# Designing a minibinder for a TetR family regulator

The target is a TetR family transcriptional regulator from Cyanobacteriota.

Target sequence: MNPVTTVARTKSEKVKNTKQERDAEATQSAILAAAEEEFAQHGFTAARTEAIAAKTGVAKSMIYYYFKDKEGLYQEVLERSHTELLQTIQQLQLEHLSAEVALERFLRALLDCVSRNPKLPTIMFHEAVQNQGKYYKRSSSVSIDTALIAILEQGVAEGIFRPLDPFQSAINIMGTCLFYFIGAGNIQQIPQGKRLLSKAMLEQHTTEAIALILAGVRQS

Starting binder sequence: SALENEIFDALRAQLRRELPPGSSVDVDDFIAKLRKTDEDAMRGAEREGPTGGPDPPEQLDADLRQLAKPMELAVNRAIDAARAAQ

Modelled complex:
Amino acid sequence: MNPVTTVARTKSEKVKNTKQERDAEATQSAILAAAEEEFAQHGFTAARTEAIAAKTGVAKSMIYYYFKDKEGLYQEVLERSHTELLQTIQQLQLEHLSAEVALERFLRALLDCVSRNPKLPTIMFHEAVQNQGKYYKRSSSVSIDTALIAILEQGVAEGIFRPLDPFQSAINIMGTCLFYFIGAGNIQQIPQGKRLLSKAMLEQHTTEAIALILAGVRQS
Amino acid sequence: SALENEIFDALRAQLRRELPPGSSVDVDDFIAKLRKTDEDAMRGAEREGPTGGPDPPEQLDADLRQLAKPMELAVNRAIDAARAAQ
């Protein structure tokens, strides 16, 4: 193999194709970010692809080209962050940890994910209220919620957690973590909440929510 | 349209030129499917338009020029996949 000749031609072709891939990914990411805002503000039913196009400067036909229809775009918005979170949770191998360590790591992964995408809890709230979970049922979100229930079941079985109901406790835990974001529009009207989504406040929320939850589940 | 025909003619020519010999890719079928995807995307955008009527010709051409980029990428990916299968 002549590395000089092969590298020169391969390098030029690779650079051109890599740029096209980066441009396509950047376009799709811009569409998804604008879609997150639109779906957070209006829910699935009232959201408009025209508003998403206007915000991005991308033609509506480009949105349909990448995502097929409004449902496809919505499903991709739901899946992108949840798939990343589910992969993170699976890589932590939580079933090999004590239930208390597993729960702490699950909650930290969850809160880190939502802090990077604070509109996602609001979108899921709209999904529950407006669509009765139609698209939640089709998404990776079910697997994430099921993983939390399994950790709580493990902790009760091991005697590390008090004899709680894992299903009811999972609901309470998710409310504790996520209401911060769902209620942000109201809470920000209180003087203490003006910087609610700042990095410092999000870090404090993570610390306080995890501490509250762990204290609430531990066997005394 | 004339611009649409120019774009797809260029894409077809690229596929015929760059696919390896003996490739199983049916060029005319690939282009027909890509053209249908483009047409479906354009129709989807028109149905959700504020007026519901067809866009002016210069707006359609601007949309087509944007769509040419992901269509070129799709062609390049098909060529790369065919080369890897050799």

Every structure and binding outcome described here is a computed prediction, and none comes from measurement.

## Step 1: T37Y/E48R

Problem: The starting binder is the first reference, the design to beat. How does T37Y/E48R, in its helix 2, compare?

Solution: The pair is predicted to be damaging. In the reference, binder T37 rests against target Y65, while binder E48 hydrogen-bonds to target T49 and Y64 and, through its backbone, to K60. The variant cannot be placed reliably on the target. Reversing the charge at 48 may upset these bonds, but either mutation could be responsible.

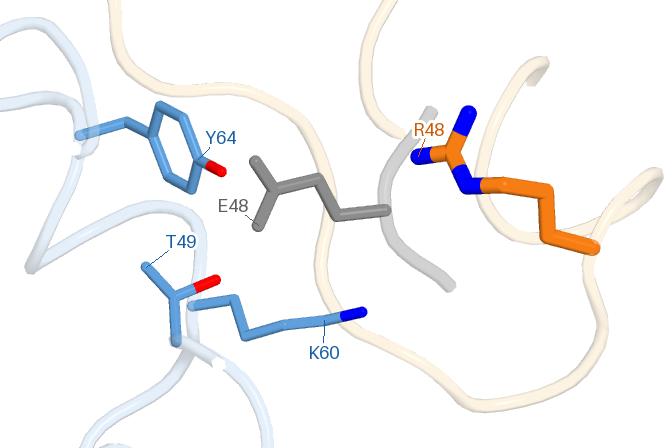
E48R near target T49, K60 and Y64, overlaid on the reference pose, with the old side chain gray, the new one orange and target residues blue. Dashes in these pictures mark polar contacts in a single prediction; only those that persist from model to model count as bonds in the text.

## Step 2: T37H/R77Q

Problem: What happens with T37H/R77Q, which alters binder helices 2 and 3?

Solution: The predicted effect is damaging, and the reference stands. Beforehand, binder T37 packs against target Y65 and binder R77 only grazes target E21. Afterwards the binding mode is uncertain, so contacts cannot tell us which mutation matters.

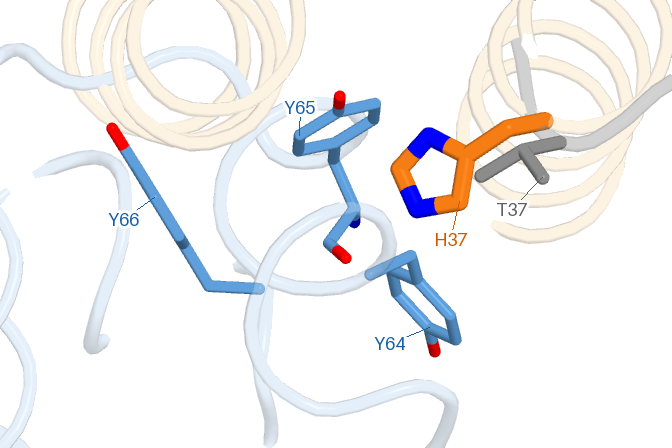
T37H overlaid on the reference pose, beside target Y64, Y65 and Y66.

## Step 3: L67Q

Problem: How does the binder respond to L67Q in helix 3?

Solution: This mutation is predicted to be damaging. Binder L67 nestles against target S61, M62 and Y65, whereas the glutamine variant has no dependable placement. A polar amide is probably a poor substitute for leucine beside a methionine and an aromatic ring.

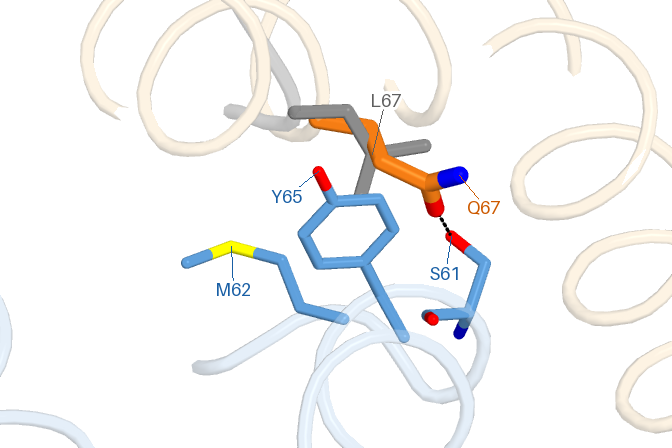
L67Q with target S61, M62 and Y65.

## Step 4: G44T/E72S

Problem: G44T/E72S puts a hydroxyl group on each of binder helices 2 and 3. What is the effect?

Solution: Predicted to be advantageous, this pair becomes the reference. Binder G44 hardly reaches target Y64, but threonine supplies a side chain that packs against it. Binder S72 hydrogen-bonds to target Q20, which E72 only brushed. Together these gains appear to outweigh the loss of the bond from binder E48 to target T49, though their separate shares are unknown.

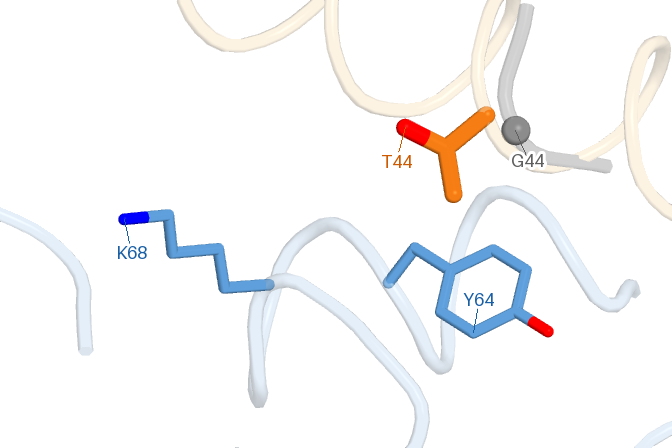
G44T with target Y64 and K68.

## Step 5: M42I

Problem: What does M42I, in binder helix 2, do to the new reference?

Solution: It is predicted to be advantageous and is carried forward. Methionine and isoleucine both merely skim target S61, so direct contact does not explain the gain. Elsewhere, binder D63 now packs against and hydrogen-bonds to that serine, while binder E48 comes near the like charge of target E50. The benefit may come from a small shift in how the binder sits.

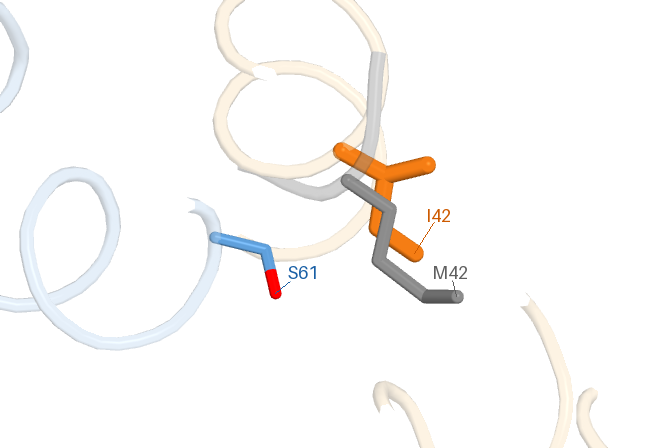
M42I beside target S61.

## Step 6: T37S/E48L

Problem: How does T37S/E48L fare in binder helix 2?

Solution: The combination is predicted to be damaging. Binder S37 still lies against target Y65, and binder L48 against target Y64, but leucine cannot make glutamate's hydrogen bond to Y64. Binder D63 also loses its bond to target S61. These polar losses seem to cost more than is gained by removing the charge near target E50 and adding packing from binder Q66 to target A59 and M62.

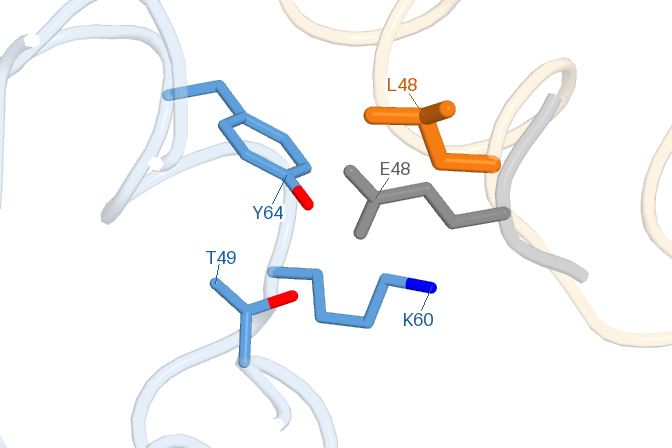
E48L with target T49, K60 and Y64.

## Step 7: T37H/A74P

Problem: What follows from T37H/A74P, in binder helices 2 and 3?

Solution: A severely damaging effect is predicted. In the reference, target Y65 has close contact with binder T37 and marginal contact with binder A74. The variant yields no trustworthy complex. Proline lacks a backbone amide hydrogen and may distort helix 3, but this step does not separate its effect from that of histidine.

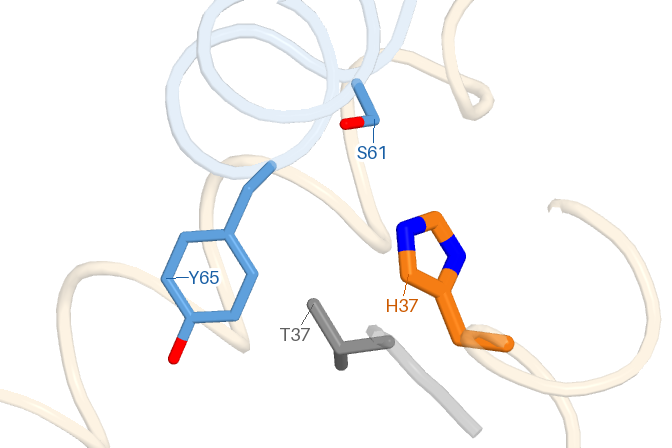
T37H superimposed on the reference pose, with target S61 and Y65.

## Step 8: E48V/D63S

Problem: E48V/D63S removes an acidic group from each of binder helices 2 and 3. How does it rank?

Solution: It is predicted to be strongly damaging. Binder V48 keeps the packing against target Y64 but gives up the hydrogen bond. Binder S63 does the reverse at target S61, keeping the bond and losing the packing. Each site may need both kinds of contact, and a new contact between binder Q66 and target M62 does not compensate.

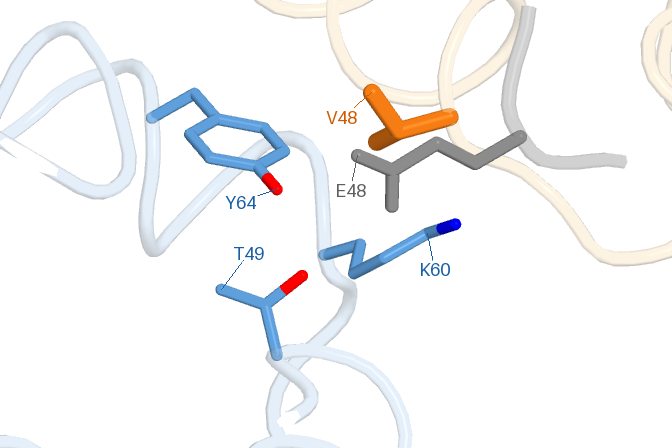
E48V with target T49, K60 and Y64.

## Step 9: L67Q/L73H

Problem: What is the result of L67Q/L73H, which replaces two leucines in binder helix 3?

Solution: These mutations are predicted to be highly damaging. Binder L67 covers target S61, M62 and Y65, and binder L73 lies along target Q20 and E21. With polar replacements, the binder's position becomes uncertain. Since L67Q was unfavorable alone in step 3, it probably contributes here, while the part played by L73H is unresolved.

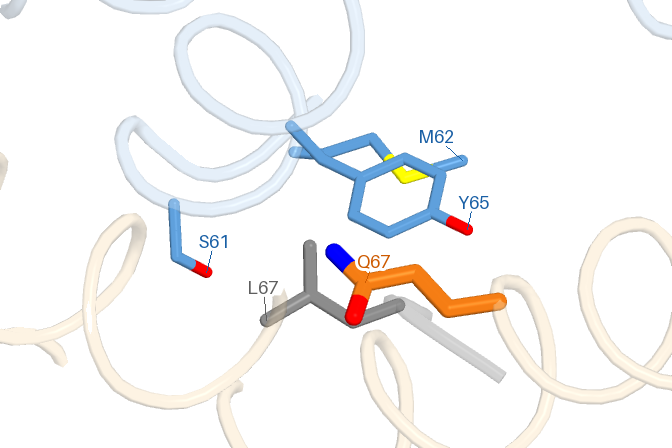
L67Q beside target S61, M62 and Y65.

## Step 10: I42A/E48Q

Problem: How does I42A/E48Q, in binder helix 2, compare with the reference?

Solution: The prediction is that it is strongly damaging. Binder I42 has only glancing contact with target S61, while binder E48 packs against and hydrogen-bonds to target Y64. No reliable arrangement emerges for the variant. Glutamine can still form hydrogen bonds, so the cause could be the lost charge at 48, the lost bulk at 42, or both.

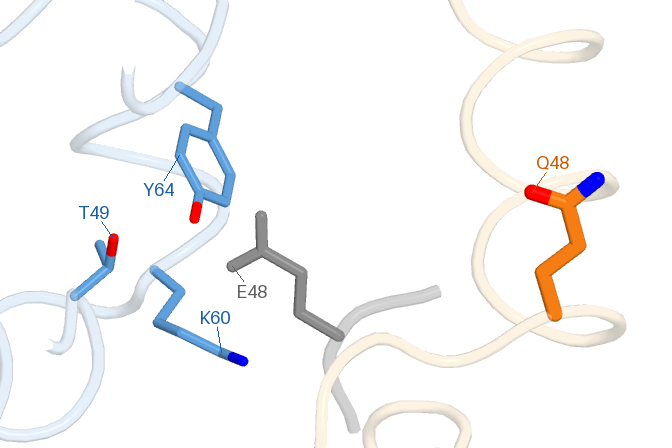
E48Q overlaid on the reference pose, with target T49, K60 and Y64.

## Step 11: T37H

Problem: What does T37H do on its own in binder helix 2?

Solution: On this reference, it is predicted to be severely damaging. Binder T37 sits against target Y65, and the histidine variant has no well-defined binding mode. The loss can be assigned to this mutation in these surroundings, although the contacts do not reveal why it happens.

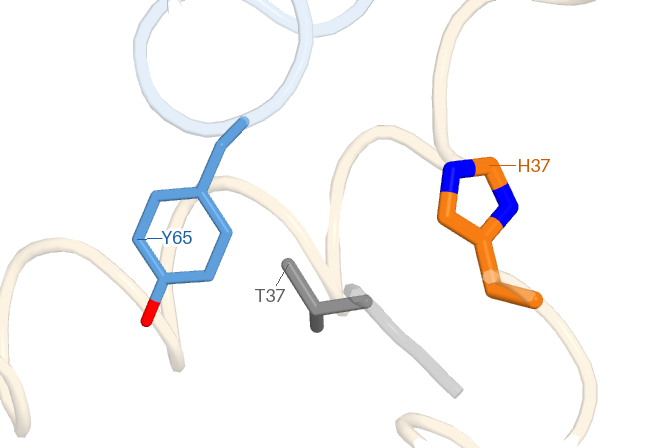
T37H superimposed on the reference pose, beside target Y65.

## Step 12: I42L

Problem: I42L exchanges a side chain in binder helix 2 for its isomer. What is the outcome?

Solution: The exchange is predicted to be damaging, so I42 stays. Either residue scarcely meets target S61, and binder E48 is no longer near the like charge of target E50, so the contacts do not account for the result. Isoleucine outranks both methionine and leucine, perhaps because branching next to the backbone suits the binder's own packing.

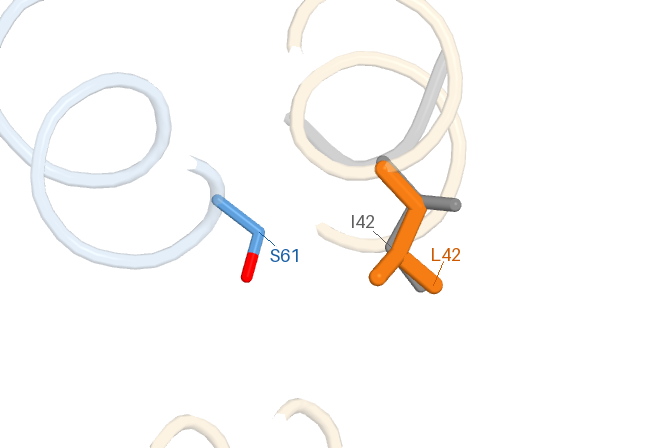
I42L beside target S61.

## Step 13: D38V/M71L

Problem: What comes of D38V/M71L, in binder helices 2 and 3?

Solution: This pair is predicted to be advantageous and gives the new reference. Binder D38 only grazed target Y65, whereas V38 packs against it. Binder L71 maintains methionine's contact with the same tyrosine, although binder L67 loses its packing against target S61. A more nonpolar setting for the tyrosine ring is a plausible explanation, but neither mutation is tested alone.

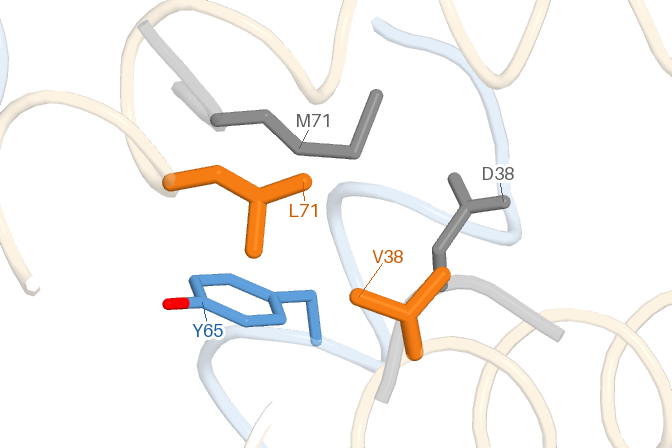
D38V/M71L with target Y65.

## Step 14: E48Q/D63S

Problem: How does this reference respond to E48Q/D63S, in helices 2 and 3?

Solution: The change is predicted to be damaging and is dropped. Binder Q48 retains the hydrogen bond to target Y64 and the bond from its own backbone to target K60, but no longer packs against Y64. Binder S63 likewise bonds to target S61 without aspartate's packing. This suggests that hydrogen bonds alone are not enough, and that fit or negative charge also matters.

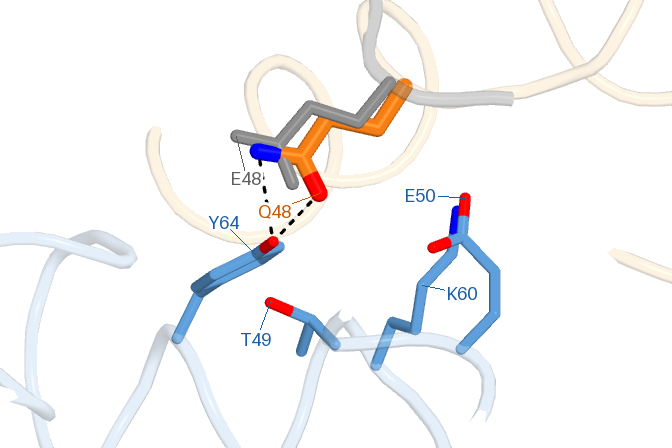
E48Q with target T49, E50, K60 and Y64.

## Step 15: T37H/D55M

Problem: What is the effect of T37H/D55M, in binder helix 2 and the following loop?

Solution: The pair is predicted to be advantageous and joins the reference. Binder H37 keeps threonine's packing against target Y65 and adds a hydrogen bond to its backbone. Binder M55 lightly brushes target S61, where D55 had no consistent target contact. Binder F30, D63 and L67 gain packing against target T6, A59 and S61, respectively, while binder A45 loses its backbone bond to target K60 and its packing against S61.

Compare step 11, where T37H alone is predicted to be severely damaging. Histidine apparently depends on its surroundings, and the difference could lie in D55M, the inherited D38V/M71L, or both.

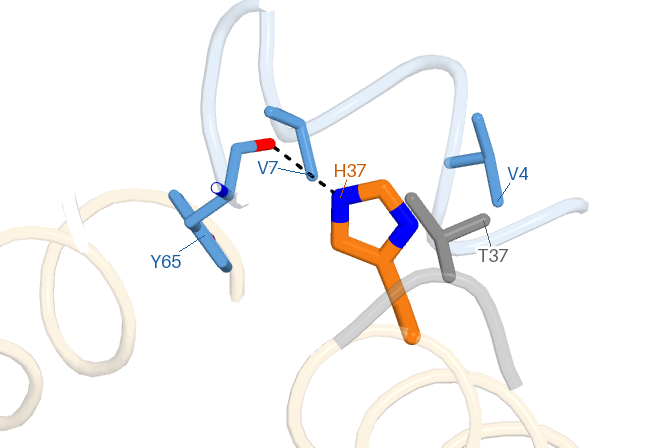
T37H with target V4, V7 and Y65.

## Step 16: L67R/L71A

Problem: How does L67R/L71A, in binder helix 3, perform?

Solution: It is predicted to be strongly damaging, and the reference is retained. Binder L67 contacts target S61, M62 and Y65, and binder L71 also leans on Y65. The variant cannot be positioned with confidence. Adding a charge while removing nonpolar bulk probably disrupts this patch, though the two effects are not separated.

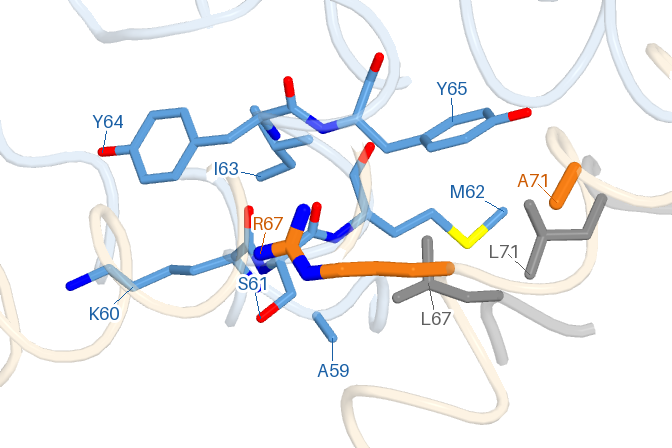
L67R/L71A overlaid on the reference pose, with target residues A59 through Y65.

## The resulting design

The best design in the series is that of step 15, carrying T37H/D38V/M42I/G44T/D55M/M71L/E72S. It is predicted to bind far better than the starting design, and its interface is modelled with confidence.

Final binder sequence: SALENEIFDALRAQLRRELPPGSSVDVDDFIAKLRKHVEDAIRTAEREGPTGGPMPPEQLDADLRQLAKPLSLAVNRAIDAARAAQ

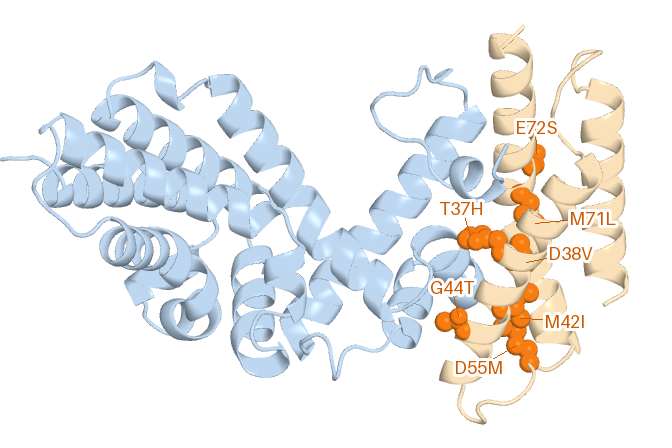
The whole final complex, with the target pale blue, the binder pale orange and side chains that differ from the start as orange spheres.

## What this target wants from a binder

The predictions favor a largely nonpolar surface around target M62 and Y65. Binder V38, A41, L67, P70 and L71 supply it, with leucine at 67 preferred over glutamine in a direct comparison. Binder H37 adds a bond to the backbone of target Y65, but is favored only in the design that also carries V38, M55 and L71.

At target Y64, the favored partners are a small packing side chain at binder 44, here threonine, and glutamate at binder 48, which both packs and hydrogen-bonds. Binder D63 plays a similar double role at target S61. Every variant replacing either acid ranks lower, although each carries a second mutation. Isoleucine is preferred at binder 42 despite making little target contact.

Around this center, the final model has binder Q66 bonding to the backbone of target G57 and A59. Binder S72 and N76 offer polar groups to target Q20, binder L73 packs alongside, and binder R77 forms a salt bridge with target E21. The aromatic binder F30 lies against target M1, P3 and T6.

The predictions argue against polar or charged residues at binder 67 and leucine at 42. On the weaker evidence of paired mutations, they also disfavor nonpolar or positive residues at 48, serine at 63, alanine at 42 or 71, and proline at 74.